Interviewer: The target is a bacterial DUF2007 domain-containing protein: MNWVTVHKANGVTAAEILKNMLESFGIPARVSYEAAGKIYGLTMDGMGVAALLVPENRAQEAQDILAEHFTVEA

The starting minibinder is: MSRNQRLLKIFIGYLLGVANELIKNPSPKLRNQLGRAAEKARERYSDPDAKELIKLAFKIKNAKSKEELREAKKELYKARKRIEAQ

A model of the two together, with the target as the first chain:
Amino acid sequence: MNWVTVHKANGVTAAEILKNMLESFGIPARVSYEAAGKIYGLTMDGMGVAALLVPENRAQEAQDILAEHFTVEA
Amino acid sequence: MSRNQRLLKIFIGYLLGVANELIKNPSPKLRNQLGRAAEKARERYSDPDAKELIKLAFKIKNAKSKEELREAKKELYKARKRIEAQ
């Protein structure tokens, strides 16, 4: 099973909320700050980028859900 | 599933995510973010299901205990189940 990044969130808390949202649709999701790389590792102030990952075969569905969610927030 | 039902389900998922995070880590900042999201939802949703979800969003924002957050989650699951059955 390959995990792919579908979103990069501003901070771990935002990523965890989106992870819980995707899980409520039955989509397994993970938050990774290592995929976000050096910025997160250099600062622990919550301003860093956190990657939201899903299984590759659920990526399009997850991206559609996220796009609809962010369209409303905008 | 209709477009309106899908959007309501997405909002429920978001509210469940926020409730879960508030149970783990109380956060005045997250409560304020939820309040802003609830106001935007009022602009987007107009039917009785939407009014119920907006009420639940403010219940989560104003919850005084983890038990109140868990009760709001139970109501969100009931609402999702009802919407999915339509």
């Amino acid at each position: 099973m390959n995990w792919v990044t579908v979103h990069k969130a501003n901070g771990v808390t935002a990523a965890e909320i989106l992870k819980n949202m995707l899980e409520s649709f039955g989509i397994p999701a993970r938050v990774s700050y290592e995929a976000a790389g050096k910025i997160y590792g250099l600062t622990m102030d919550g301003m860093g980028v956190a990657a939201l990952l899903v299984p590759e075969n659920r990526a399009q569905e997850a991206q559609d859900i996220l796009a609809e969610h962010f369209t409303v927030e905008a | 599933m209709s477009r309106n039902q899908r959007l309501l389900k997405i909002f429920i998922g978001y509210l469940l995510g926020v409730a879960n995070e508030l149970i783990k880590n109380p956060s005045p900042k997250l409560r304020n973010q939820l309040g802003r999201a609830a106001e935007k939802a009022r602009e987007r949703y107009s039917d009785p299901d939407a009014k119920e979800l907006i009420k639940l969003a403010f219940k989560i924002k104003n919850a005084k205990s983890k038990e109140e957050l868990r009760e709001a989650k139970k109501e969100l699951y009931k609402a999702r189940k009802r919407i999915e059955a339509q």

Designer: All structures and binding effects here are computed estimates that only experiments could confirm.

Interviewer: The first step is p.Lys9Leu + p.Ile10Ala, in the binder's first helix. Lys9 rests against target Phe25, and Ile10 against target Phe25, Ile65, Glu68 and His69. Is the pair tolerated without loss of predicted affinity?

Designer: No, predicted affinity falls, and no reliable bound arrangement emerges. Alanine may be too small to fill Ile10's place, but this step can't separate the substitutions.

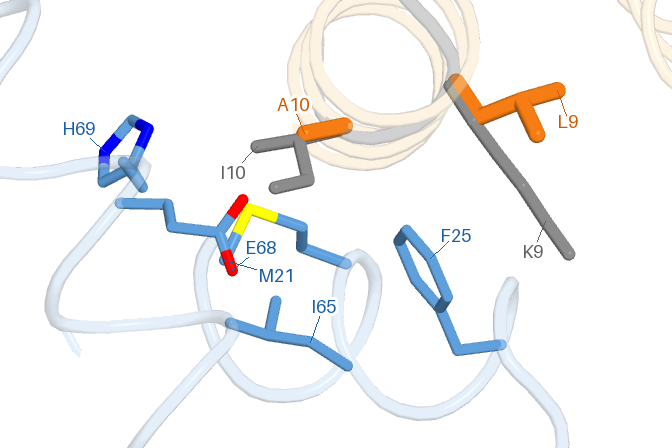
Binder p.Lys9Leu + p.Ile10Ala overlaid on the baseline pose near target Phe25, Ile65, Glu68 and His69, with old side chains gray, new ones orange and target residues blue. Each close-up shows one of several predicted models, with close polar atoms joined by dashes; the discussion ignores those that don't recur across predictions.

Interviewer: Binder Tyr14, in the same helix, lies against target Ile17 and His69. Is predicted binding lower or higher after p.Tyr14His?

Designer: Much lower, with no trustworthy placement on the target. Histidine is smaller and more polar, and this design may need tyrosine's broader ring against target Ile17.

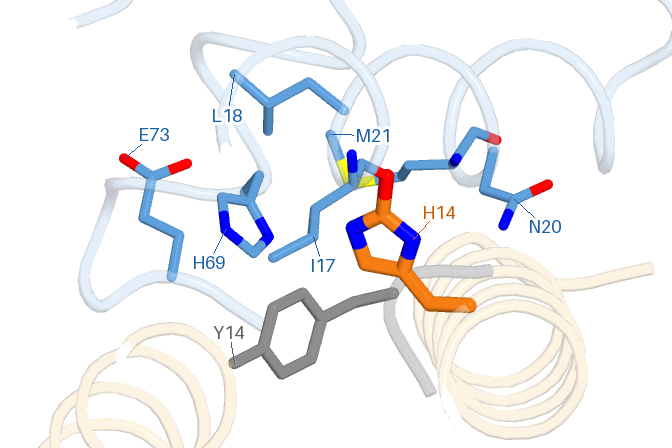
Binder p.Tyr14His near target Ile17, Met21 and His69.

Interviewer: Take p.Tyr14Val + p.Arg80Lys. Besides Tyr14, this replaces a residue in the binder's fourth helix that grazes target Ser24. I claim it binds better than the baseline. Do you agree?

Designer: I disagree; it is predicted to bind worse, and its position is uncertain. Valine probably can't span target Ile17 and His69, though the lysine could also contribute.

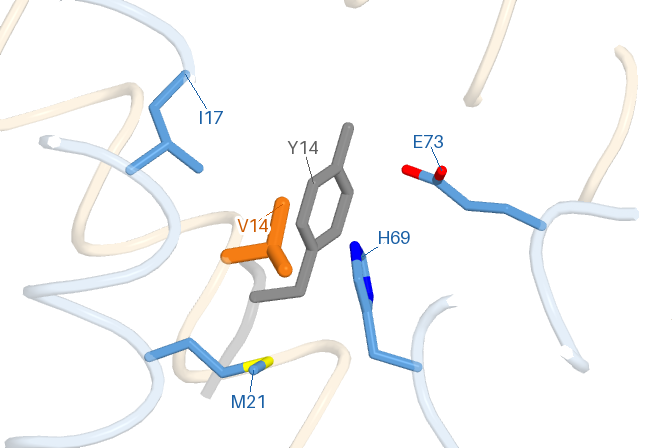
Binder p.Tyr14Val near target Ile17 and His69.

Interviewer: Arg44, in the binder's second helix, just brushes target Val72. Does p.Arg44Asp give the target a stronger partner?

Designer: No, a weaker one in the prediction, without a well-defined complex. The target's tail is acidic, so a short, negative side chain may be unwelcome there.

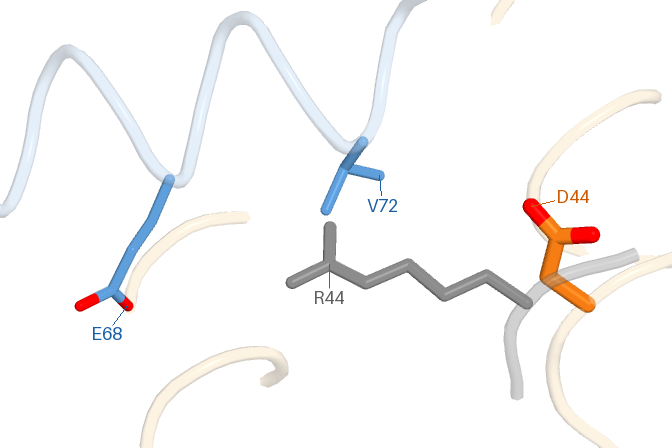
Binder p.Arg44Asp near target Glu68 and Val72.

Interviewer: Binder Asp47 sits in a loop with no lasting target contact. What is the expected outcome of p.Asp47Asn?

Designer: Probably improved binding, so this becomes the baseline. Asn47 also stays clear, while binder Glu21 gains contact with target Thr13. Removing a negative charge may suit an acidic target, but the effect seems indirect.

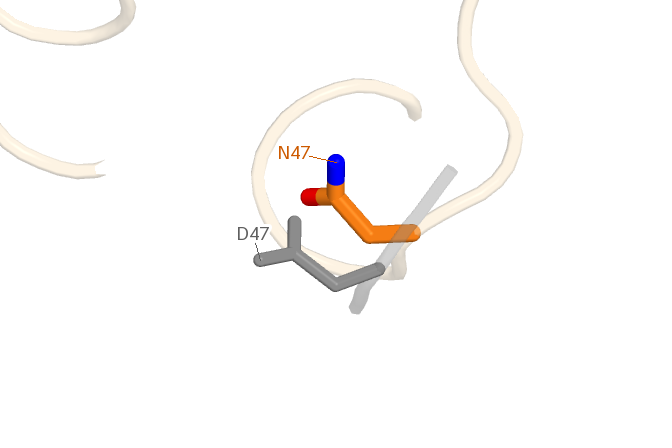
Binder p.Asp47Asn, with no target residue close enough to draw.

Interviewer: Arg6, in the binder's first helix, packs against target Glu68 and forms a salt bridge with it. Is p.Arg6Tyr tolerated?

Designer: No, predicted affinity drops. Tyr6 touches target Phe25, Ile65 and Glu68, binder Leu7 reaches target Glu68, and binder Lys40 hydrogen-bonds to the backbone of target Ala74. Those gains apparently don't repay the lost salt bridge.

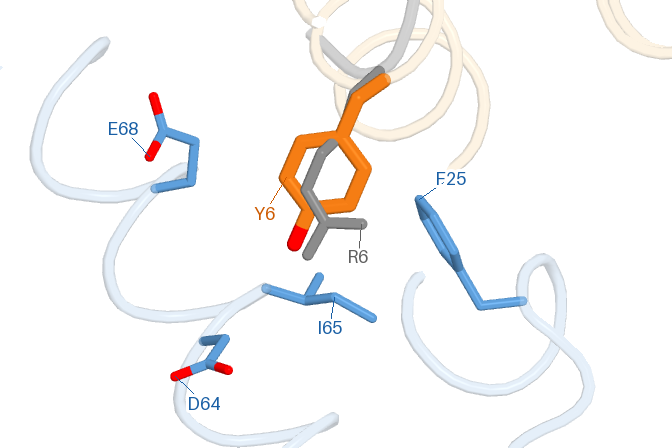
Binder p.Arg6Tyr near target Phe25, Ile65 and Glu68.

Interviewer: Leu34, in the binder's second helix, has no consistent contact with the target. Does p.Leu34Ala lower or raise predicted binding?

Designer: It raises it, and the substitution is kept. Ala34 makes no lasting contact either, so the contacts don't explain the gain.

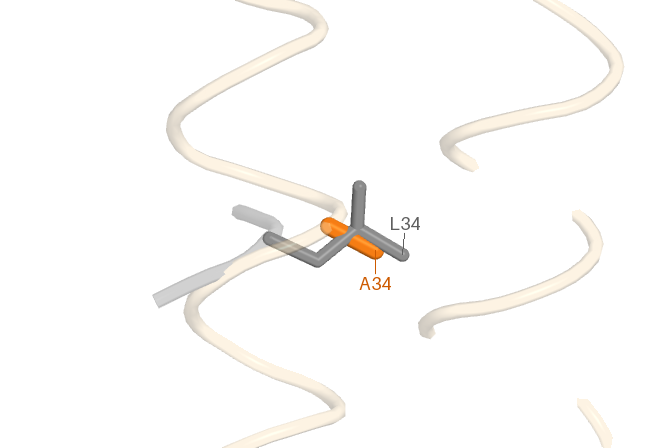
Binder p.Leu34Ala, with no target residue near enough to show.

Interviewer: On this baseline comes p.Lys9Leu + p.Ile10Ala again, replacing the residues that share target Phe25, with Ile10 also meeting target Ile65, Glu68 and His69. Suppose I say it beats the baseline?

Designer: I disagree; predicted binding is far worse, again with no dependable pose. The accepted substitutions don't rescue the pair, and lost bulk at position 10 remains a plausible cause.

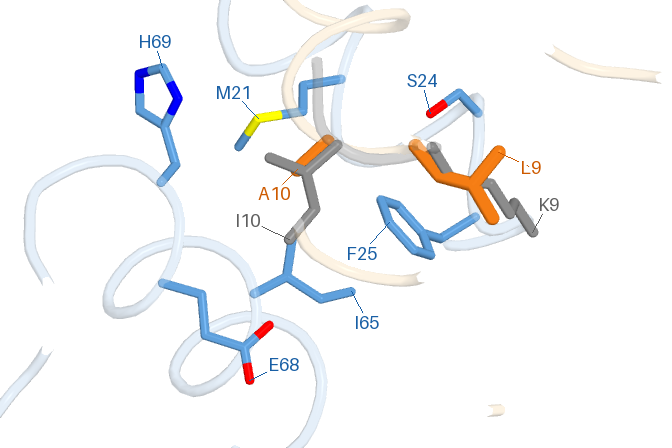
Binder p.Lys9Leu + p.Ile10Ala near target Phe25, Ile65, Glu68 and His69.

Interviewer: Gly13, in the binder's first helix, lightly touches target Ile17, Asn20, Met21 and Ser24. Does p.Gly13Asn make a stronger partner?

Designer: No, the prediction is a much weaker one. Asn13 presses on target Met21, Ser24 and Phe25, and the hydrogen bond between binder Asn20 and target Asn20 disappears. Having no side chain, glycine probably lets the helices approach closely, whereas asparagine wedges them apart.

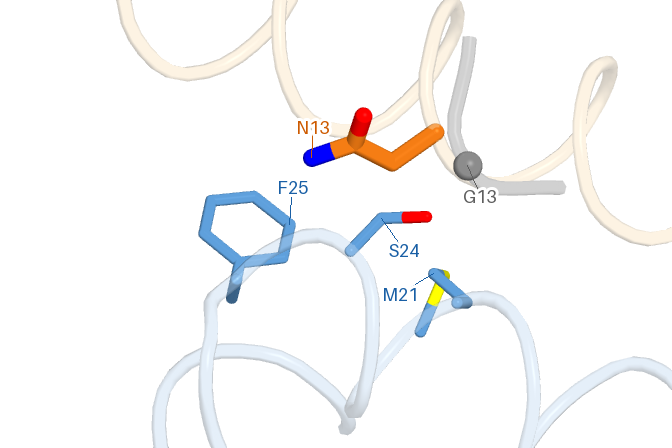
Binder p.Gly13Asn near target Met21, Ser24 and Phe25.

Interviewer: In p.Tyr14Phe + p.Lys29Arg, Tyr14 contacts target Ile17 and His69, while Lys29, in the binder's second helix, has no steady partner. What outcome do you expect?

Designer: Probably diminished binding. Phe14 keeps both contacts and Arg29 gains none, so the contacts offer no explanation. Tyrosine's hydroxyl might matter, but either substitution could be responsible.

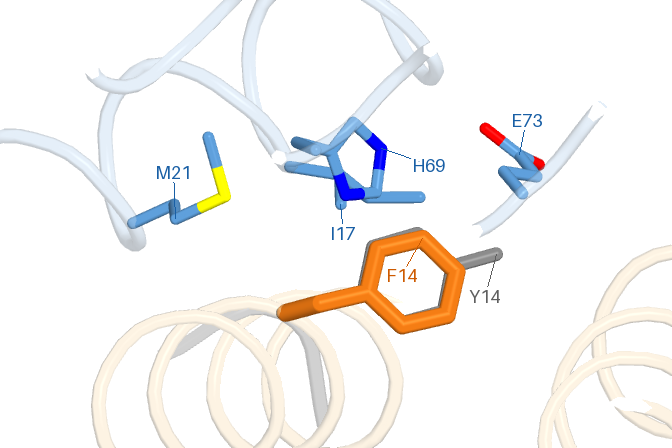
Binder p.Tyr14Phe near target Ile17 and His69.

Interviewer: Now p.Lys9Leu comes alone, at the binder residue lying against target Phe25. Is it tolerated?

Designer: Yes, and predicted affinity even improves, so it joins the baseline. Leu9 keeps that contact, and a hydrophobic side chain likely suits the aromatic ring better than a charged one. This points to p.Ile10Ala as the trouble in the earlier pair.

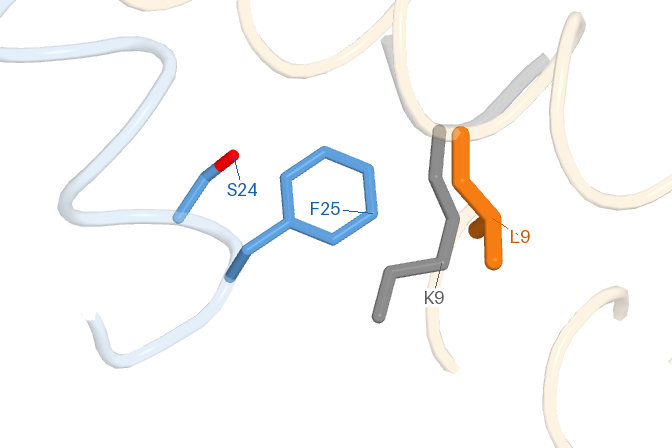
Binder p.Lys9Leu near target Ser24 and Phe25.

Interviewer: Binder Arg44 now packs against target Val72 and hydrogen-bonds to its backbone. Is predicted binding lower or higher after p.Arg44Lys?

Designer: Essentially the same, and the baseline keeps arginine. Lys44 loses the hydrogen bond and only skims target Thr71, Val72 and Ala74. Given the aspartate result, positive charge may matter more than that particular bond.

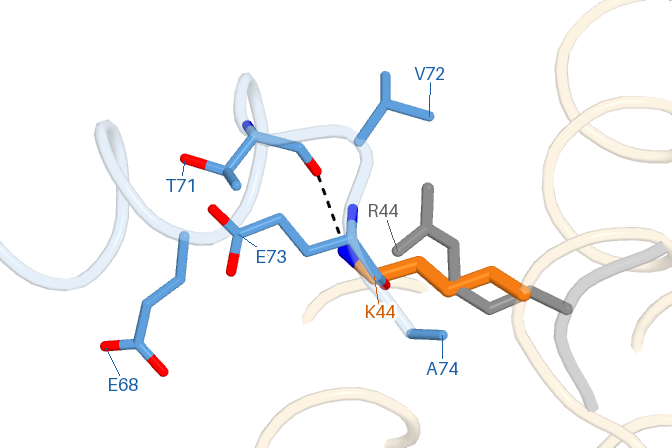
Binder p.Arg44Lys near target Thr71, Val72 and Ala74.

Interviewer: Glu21, in the binder's first helix, meets target Thr13, Glu16 and Ile17, with its charge close to that of Glu16. My claim is that p.Glu21Asp binds better. Agree or disagree?

Designer: Disagree; it is predicted to bind far worse, with no credible bound pose. Aspartate keeps the negative charge but is one carbon shorter, so it probably loses packing while the repulsion persists. It also favors helices less.

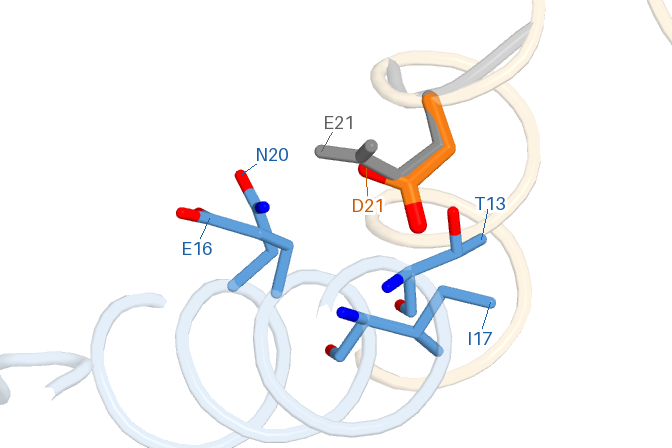
Binder p.Glu21Asp overlaid on the baseline pose near target Thr13, Glu16 and Ile17.

Interviewer: Consider p.Leu9Lys + p.Tyr45Asn. Binder Leu9 sits on target Phe25, and Tyr45, in a binder loop, grazes target Val72. Does the target get a stronger partner?

Designer: No, a much weaker one is predicted. Lys9 still touches target Phe25, while Asn45 has no lasting contact. Undoing the favorable leucine probably costs something, and losing the tyrosine may add to it, but that substitution isn't tested alone.

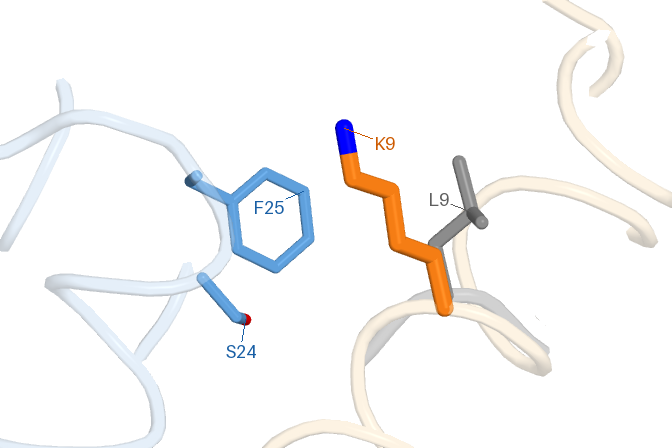
Binder p.Leu9Lys near target Ser24 and Phe25.

Interviewer: Binder Tyr14 still lies against target Ile17 and His69. What is the expected outcome of p.Tyr14His on the present baseline?

Designer: Probably unchanged binding, so tyrosine stays. His14 keeps target His69 but loses Ile17, while binder Leu30 picks up target Thr13. This substitution was very costly in the starting design, so the improved baseline may depend less on that one contact.

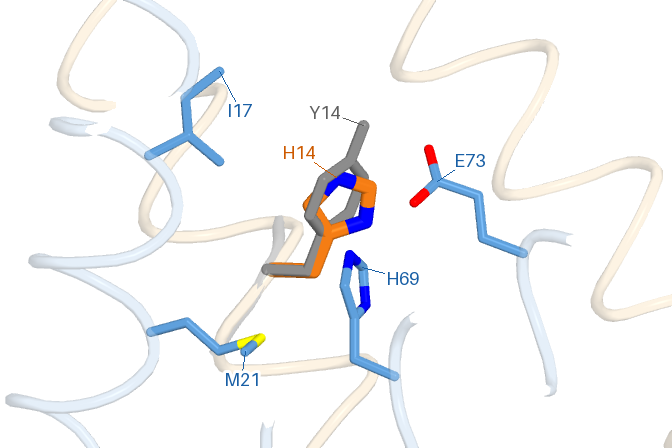
Binder p.Tyr14His near target Ile17, Met21 and His69.

Interviewer: In p.Ala37His + p.Arg80Gln, Ala37 in the binder's second helix has no steady contact, and binder Arg80 now hydrogen-bonds to the backbone of target Ser24. Is the pair tolerated?

Designer: Yes, predicted affinity improves, and both are kept. His37 packs against target Val72 and Glu73 and hydrogen-bonds to Glu73. Binder Arg44 gains a hydrogen bond to the backbone of target Ala74, while Gln80 only brushes target Ser24. A better grip on the tail is a plausible reason, though neither substitution can be credited alone.

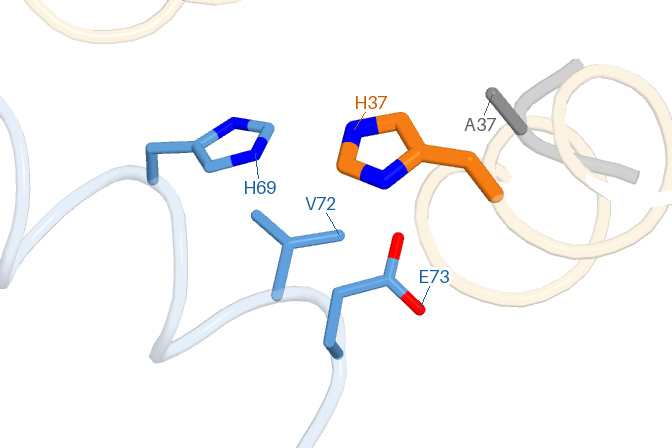
Binder p.Ala37His near target Val72 and Glu73.

Interviewer: Which design comes out best overall?

Designer: The one carrying p.Lys9Leu + p.Leu34Ala + p.Ala37His + p.Asp47Asn + p.Arg80Gln. It is predicted to bind far better than the start, with a confidently modelled interface. Its sequence is: MSRNQRLLLIFIGYLLGVANELIKNPSPKLRNQAGRHAEKARERYSNPDAKELIKLAFKIKNAKSKEELREAKKELYKAQKRIEAQ

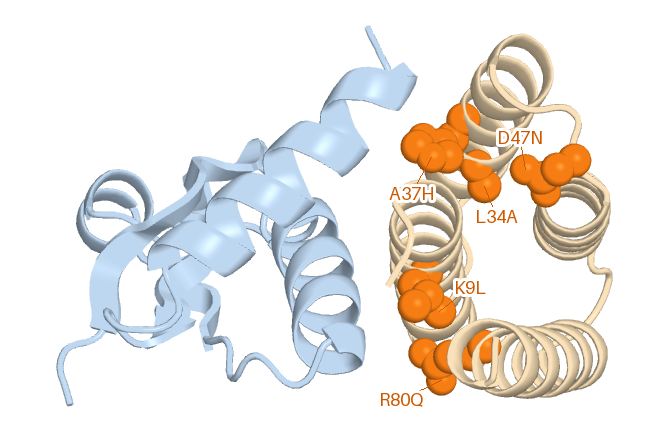
The whole final complex, with the target pale blue, the binder pale orange and side chains that differ from the start as orange spheres.

Interviewer: What does this target want from a binder?

Designer: The predictions favor a closely fitted first helix, with hydrophobic Leu9 and Ile10 against target Phe25 and Ile10 also reaching target Ile65. That helix does best with glycine at 13, Arg6 pairing with target Glu68, and the longer Glu21 against target Thr13 and Ile17. Binder Tyr14, Val18 and Leu30 also cover target Ile17, and the two Asn20 residues share a hydrogen bond. Tyrosine is the safest choice at 14, though histidine can match it in an improved background.

Along the target's acidic tail, the predictions favor a positive side chain at binder position 44. The best design also holds the tail with His37 and Lys40, and carries Ala34 and Asn47 away from the interface.

They disfavor shrinking binder Ile10 or Glu21, crowding position 13, trading away the Arg6 salt bridge, and placing negative charge at 44.